Scientist: The target is a DUF3253 domain-containing protein, possibly just one domain of it: MSAPATSNMLSNRLITLLRSRHAKNSSSTICPSEVPRGLEKDGEIAPGTWREHMDDVREVVFRLRDEGVLEVLQRGQVVRVPLEDVTGPIRVRLLDSNGREAANDKEV

The starting binder is a nanobody: QLQLVESGGGLVQAGGSMRLSCAASGTIRGYEMGWHRQAPGKQRELVAKILGSITDYDDSVKGRFTISRDNTKNTVYLQMNSLKVEDTAVYYCAAQQLTRGGEVYWGQGTQVTVSS

With each chain numbered sequentially, how does it sit?

Colleague: All structures and binding effects here are computed, not measured. In the binder's CDR2 loop, Leu51 rests on target Ile15 and Val69, Ser53 hydrogen-bonds to target Glu67, and Ile54 meets target Ser11 and Leu64. In CDR3, Leu98 lies against target Arg19 and Leu94, Thr99 meets target His22 and Leu94, and Gln97 hydrogen-bonds to target Ser97, which CDR1's Tyr31 also touches.

Scientist: What happens if the binder changes Arg29 to Lys, Leu51 to Phe and Tyr57 to Phe?

Colleague: That is predicted to diminish binding, and no reliable pose emerges. A ring may crowd the spot where Leu51 meets target Ile15 and Val69, but no change is isolated.

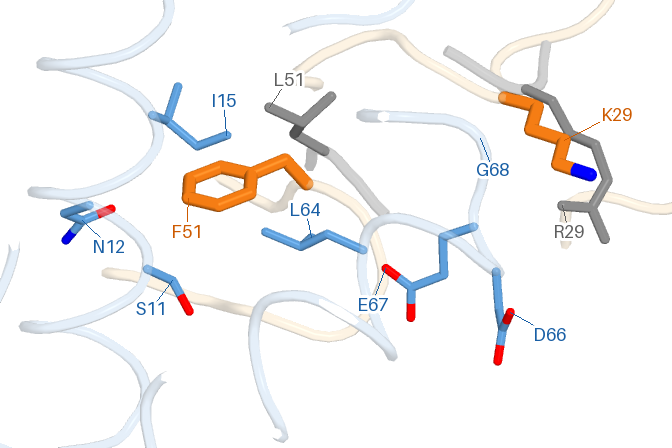
Arg29 to Lys and Leu51 to Phe near target Ile15 and Glu67, with old side chains gray, new ones orange and target residues blue. Dashes in these pictures mark polar contacts in a single prediction; the discussion ignores those that don't recur across predictions.

Scientist: And Leu51 to Ile with Thr55 to Phe?

Colleague: Predicted binding is about unchanged, so the start remains the incumbent. In a shifted pose, Ile51 keeps target Val69 but loses Ile15. New backbone hydrogen bonds, from Phe55 to target Asn8 and Leu98 to target Arg19, may compensate.

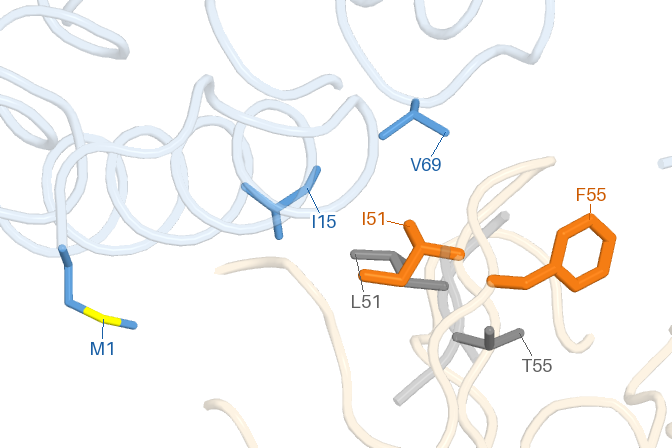
Leu51 to Ile and Thr55 to Phe, with target Ile15 and Val69.

Scientist: What about Arg29 to Thr and Gln96 to Asp?

Colleague: The pair is predicted to boost binding and is carried forward. Gln96 in CDR3 has no steady partner, whereas the negative Asp96 forms a salt bridge with target Arg19. That plausibly explains the gain, though Thr29, which like the arginine only grazes the target, may contribute.

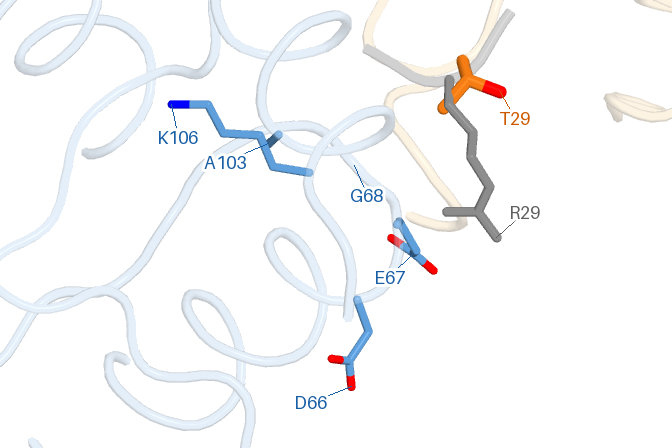
Arg29 to Thr beside target Asp66, Glu67 and Gly68.

Scientist: Gln97 to Arg and Gly101 to Ile?

Colleague: A boost in binding is predicted, making this the incumbent. The pose moves, and position 97 trades a faint touch on target Ser97 for a backbone hydrogen bond to target Arg19. Ile101 brushes target Arg19 and Ala23, while Leu98 stops packing against that arginine.

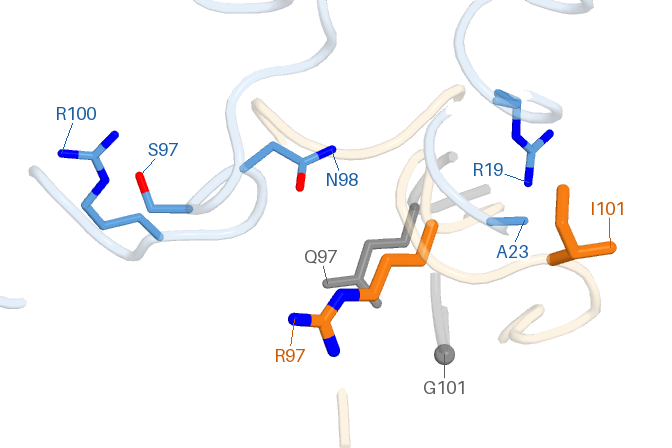
Gln97 to Arg and Gly101 to Ile, with target Arg19, Ala23 and Ser97.

Scientist: How do Thr29 to Ser and Asp56 to Glu fare?

Colleague: They are predicted to diminish binding. Ser29 lacks threonine's methyl group and loses the incumbent's contact with target Gly68. The longer Glu56 preserves a hydrogen bond to target Asn12, so the visible loss is in CDR1.

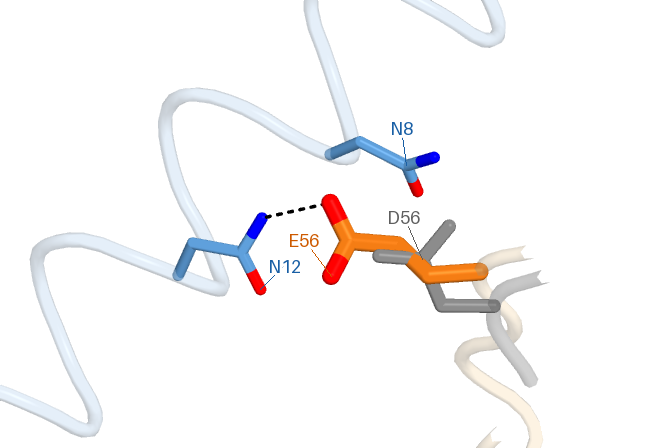
Asp56 to Glu near target Asn8 and Asn12.

Scientist: Take Ile54 to Gln, Leu98 to Gln and Arg100 to Glu.

Colleague: Predicted binding diminishes sharply, with no dependable pose. Polar amides replace the hydrophobic side chains that meet target Leu64 and Leu94, probably weakening both loops' hold.

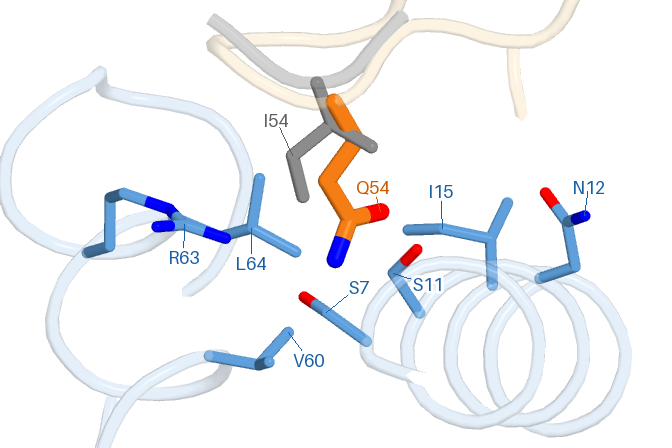
Ile54 to Gln, overlaid on the incumbent's pose, near target Ser11 and Leu64.

Scientist: Ser53 to Asp, Asp96 to Arg and Leu98 to Phe?

Colleague: This variant is predicted to diminish binding greatly. Its pose is uncertain, but repulsion is plausible: Asp53 would face the negative target Glu67, and Arg96 the positive target Arg19.

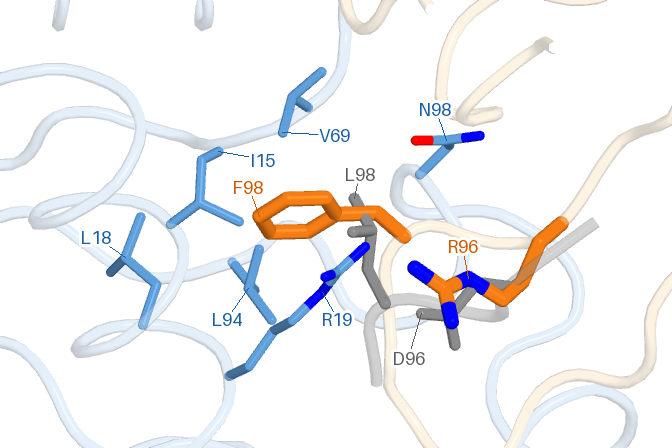
Leu98 to Phe and Asp96 to Arg, with target Arg19 and Leu94.

Scientist: What of Ser53 to Thr, Arg97 to Leu and Leu98 to Arg?

Colleague: Binding is predicted to diminish steeply, and the binder cannot be placed reliably. Arg98 would bring positive charge to a leucine's seat between target Leu94 and Arg19, which may be part of the cost.

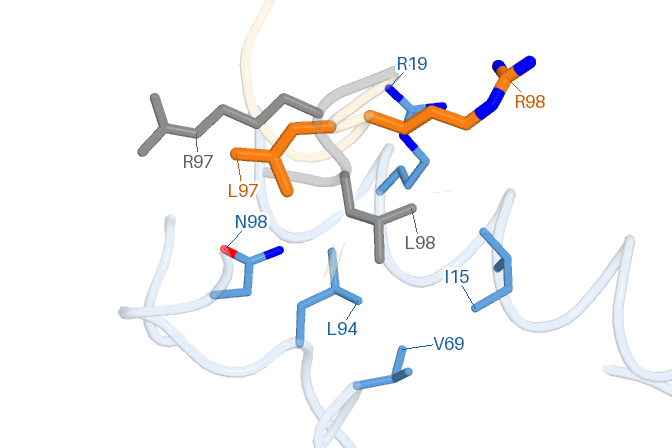
Leu98 to Arg and Arg97 to Leu, overlaid on the incumbent's pose, near target Arg19 and Leu94.

Scientist: And Ile54 to Tyr, Thr55 to Ser and Asp96 to Gly?

Colleague: Together they are predicted to diminish binding greatly. Tyr54 hydrogen-bonds to target Asn12 but leaves Leu64, while Ser55 keeps the backbone bond to target Asn8. Gly96 gives up the salt bridge, and in the shifted pose binder Arg97 and Leu98 lose their backbone bonds to target Arg19.

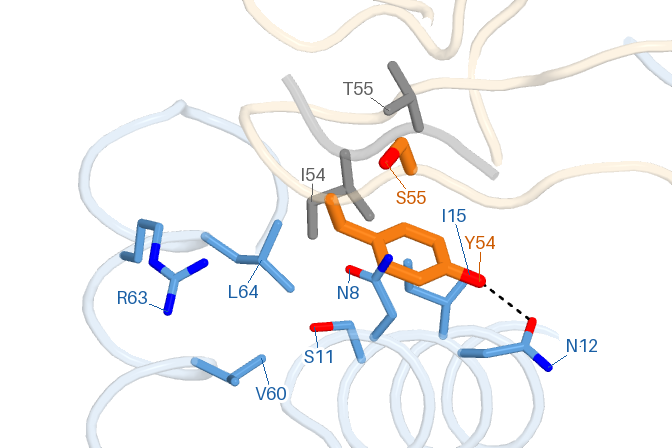
Ile54 to Tyr and Thr55 to Ser, with target Asn8, Asn12 and Leu64.

Scientist: Gly30 to Pro, Leu51 to Tyr and Arg100 to Glu?

Colleague: Much diminished binding is predicted, without a trustworthy pose. Again, a ring at 51 may be too bulky for target Ile15 and Val69, although proline could also distort CDR1.

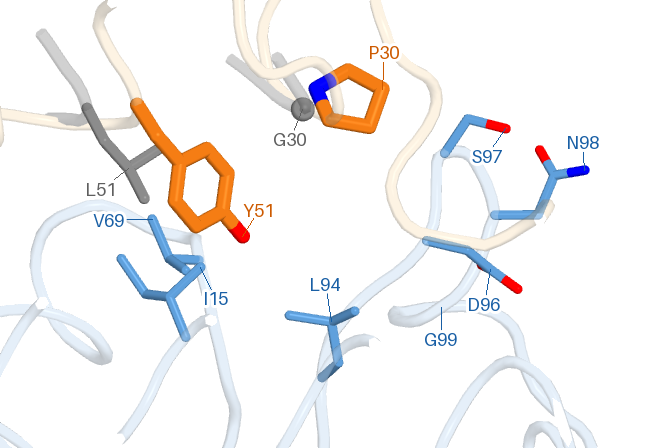
Leu51 to Tyr and Gly30 to Pro, with target Ile15, Val69 and Asn98.

Scientist: How about Gly26 to Tyr, Leu51 to Val and Ile54 to Phe?

Colleague: These are predicted to boost binding, and all three enter the incumbent. Phe54 keeps target Ser11 and Leu64 and adds Ser7, Val60 and Arg63, suggesting that its ring fills this helical surface better. The smaller Val51 still reaches target Ile15 and Val69, and Tyr26 makes no lasting contact. As the pose adjusts, Ser53 gains a hydrogen bond to target Arg63, and Leu98 settles back against target Arg19.

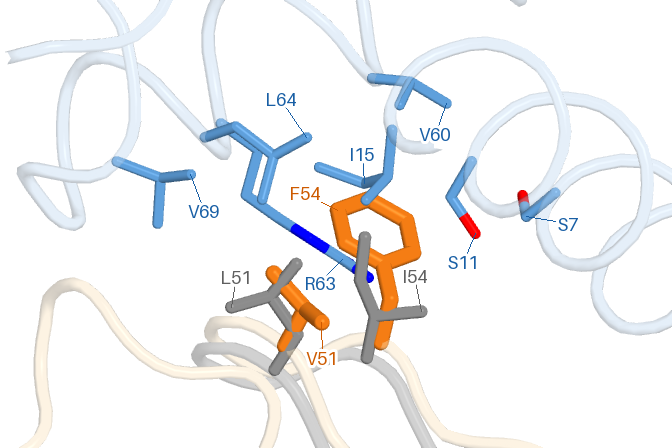
Ile54 to Phe and Leu51 to Val, with target Ile15, Val60, Arg63 and Leu64.

Scientist: Gly52 to Leu and Thr99 to Asn?

Colleague: The prediction is greatly diminished binding. Leu52 presses on target Leu64 and Glu67, while Val51 loses both packing partners and Ser53 its backbone bond, as though the bulk pries CDR2 away. Asn99 exchanges packing on target Leu94 for a hydrogen bond to the backbone of target Leu95.

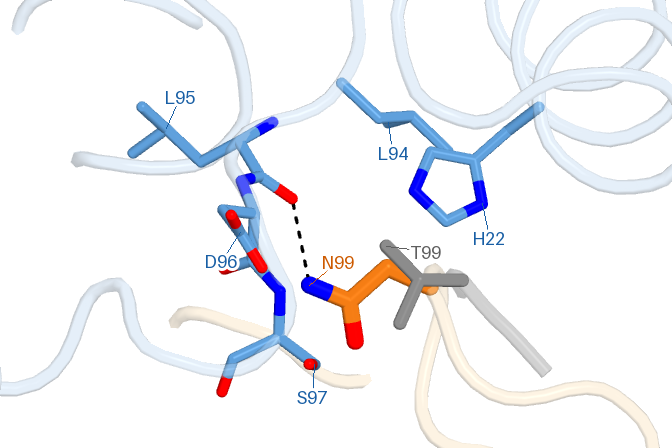
Thr99 to Asn near target His22, Leu94 and Leu95.

Scientist: What follows from Asp96 to Phe and Arg97 to Thr?

Colleague: They are predicted to diminish binding. Thr97 retains the backbone bond to target Arg19, but Phe96 only skims that residue, so the missing salt bridge is the likelier cause.

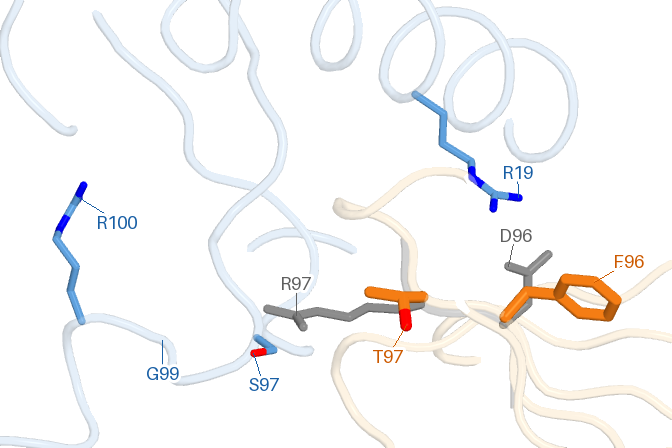
Arg97 to Thr and Asp96 to Phe beside target Arg19.

Scientist: And Gly30 to Thr with Phe54 to Trp?

Colleague: Predicted binding diminishes. Thr30 gains contact with target residues 95 to 97, but Trp54 leaves target Val60, Arg63 and Leu64 for Asn8, Asn12 and Ile15, and Val51 loses target Ile15. Tryptophan may be too large for phenylalanine's place.

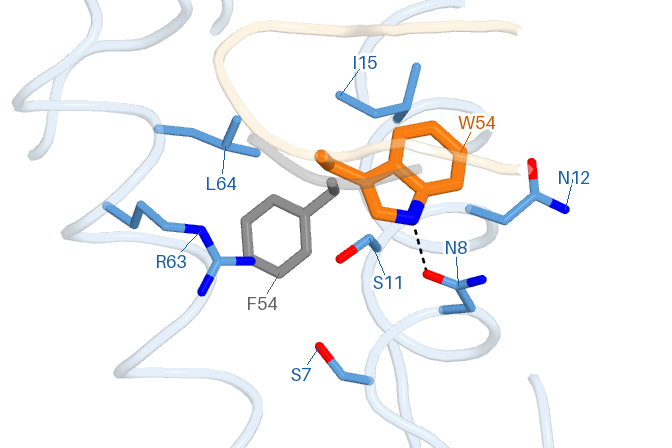
Phe54 to Trp among target Asn8, Asn12, Ile15 and Leu64.

Scientist: Ser53 to Lys, Asp56 to Thr and Leu98 to Val?

Colleague: That set is predicted to diminish binding severely. Lys53 replaces hydrogen bonds to target Arg63 and Glu67 with a positive charge close to that arginine. Thr56 loses the bond to target Asn12, and in the altered pose Val98 moves from target Leu94 to Val69.

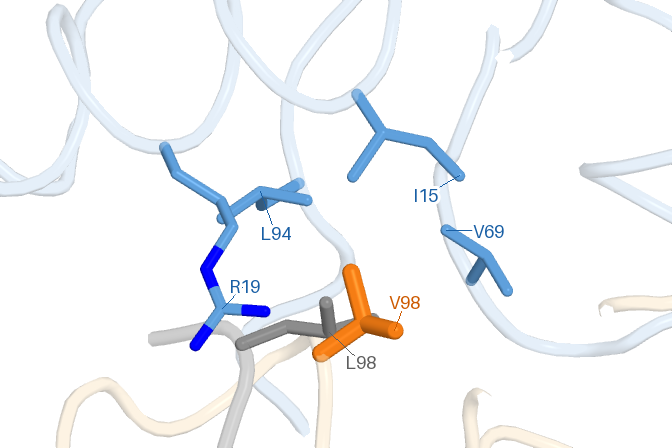
Leu98 to Val, with target Arg19, Val69 and Leu94.

Scientist: What about Leu98 to Val with Ile101 to Pro?

Colleague: Binding is predicted to diminish. The contacts don't explain it well: Val98 keeps leucine's partners, Pro101 loses only a light touch on target Arg19, and binder Glu32 even gains a salt bridge there.

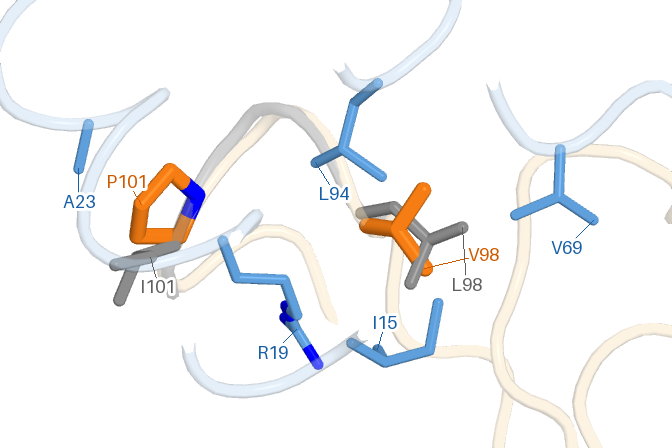
Leu98 to Val and Ile101 to Pro, with target Arg19, Ala23 and Leu94.

Scientist: Arg97 to His, Leu98 to Phe and Arg100 to Gln?

Colleague: These too are predicted to diminish binding. Both backbone bonds to target Arg19 survive, but Phe98 leans on target Val69 instead of that arginine, and Gln100 loses a faint contact. Gains elsewhere, including the Glu32 salt bridge, leave the cause unclear.

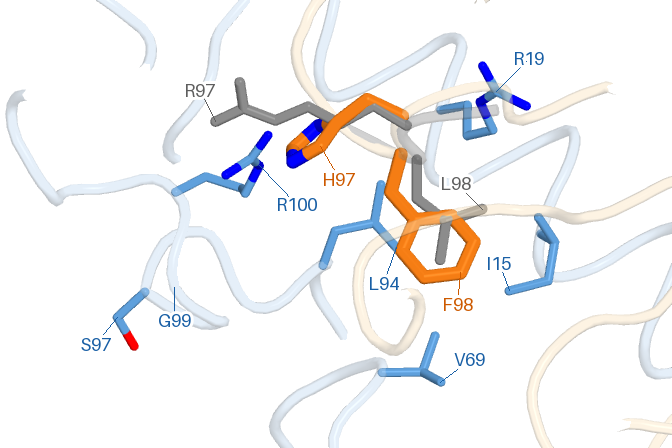
Leu98 to Phe and Arg97 to His, with target Arg19, Val69 and Leu94.

Scientist: Which design comes out best overall?

Colleague: The incumbent with Tyr26, Thr29, Val51, Phe54, Asp96, Arg97 and Ile101, predicted to bind far better than the start: QLQLVESGGGLVQAGGSMRLSCAASYTITGYEMGWHRQAPGKQRELVAKIVGSFTDYDDSVKGRFTISRDNTKNTVYLQMNSLKVEDTAVYYCAADRLTRIGEVYWGQGTQVTVSS

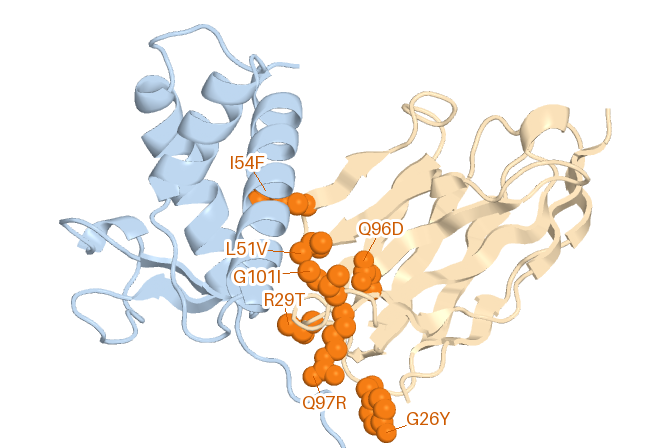
The final complex, with the target pale blue, the binder pale orange and side chains that differ from the start as orange spheres.

Scientist: So what does this target want from a binder?

Colleague: The changes come in groups, so individual preferences are inferences. In CDR2, the predictions favor a compact aliphatic residue at 51 against target Ile15 and Val69, glycine at 52, serine at 53 bonding to target Arg63 and Glu67, phenylalanine at 54 against target Val60 and Leu64, and aspartate at 56 for target Asn12. In CDR3, they favor surrounding target Arg19 with aspartate at 96 and backbone bonds from 97 and 98, while Leu98 and Thr99 cover target Leu94. They disfavor rings at 51, bulk at 52, charge at 53, polar or larger residues at 54, losing the acid at 96, and replacing leucine at 98.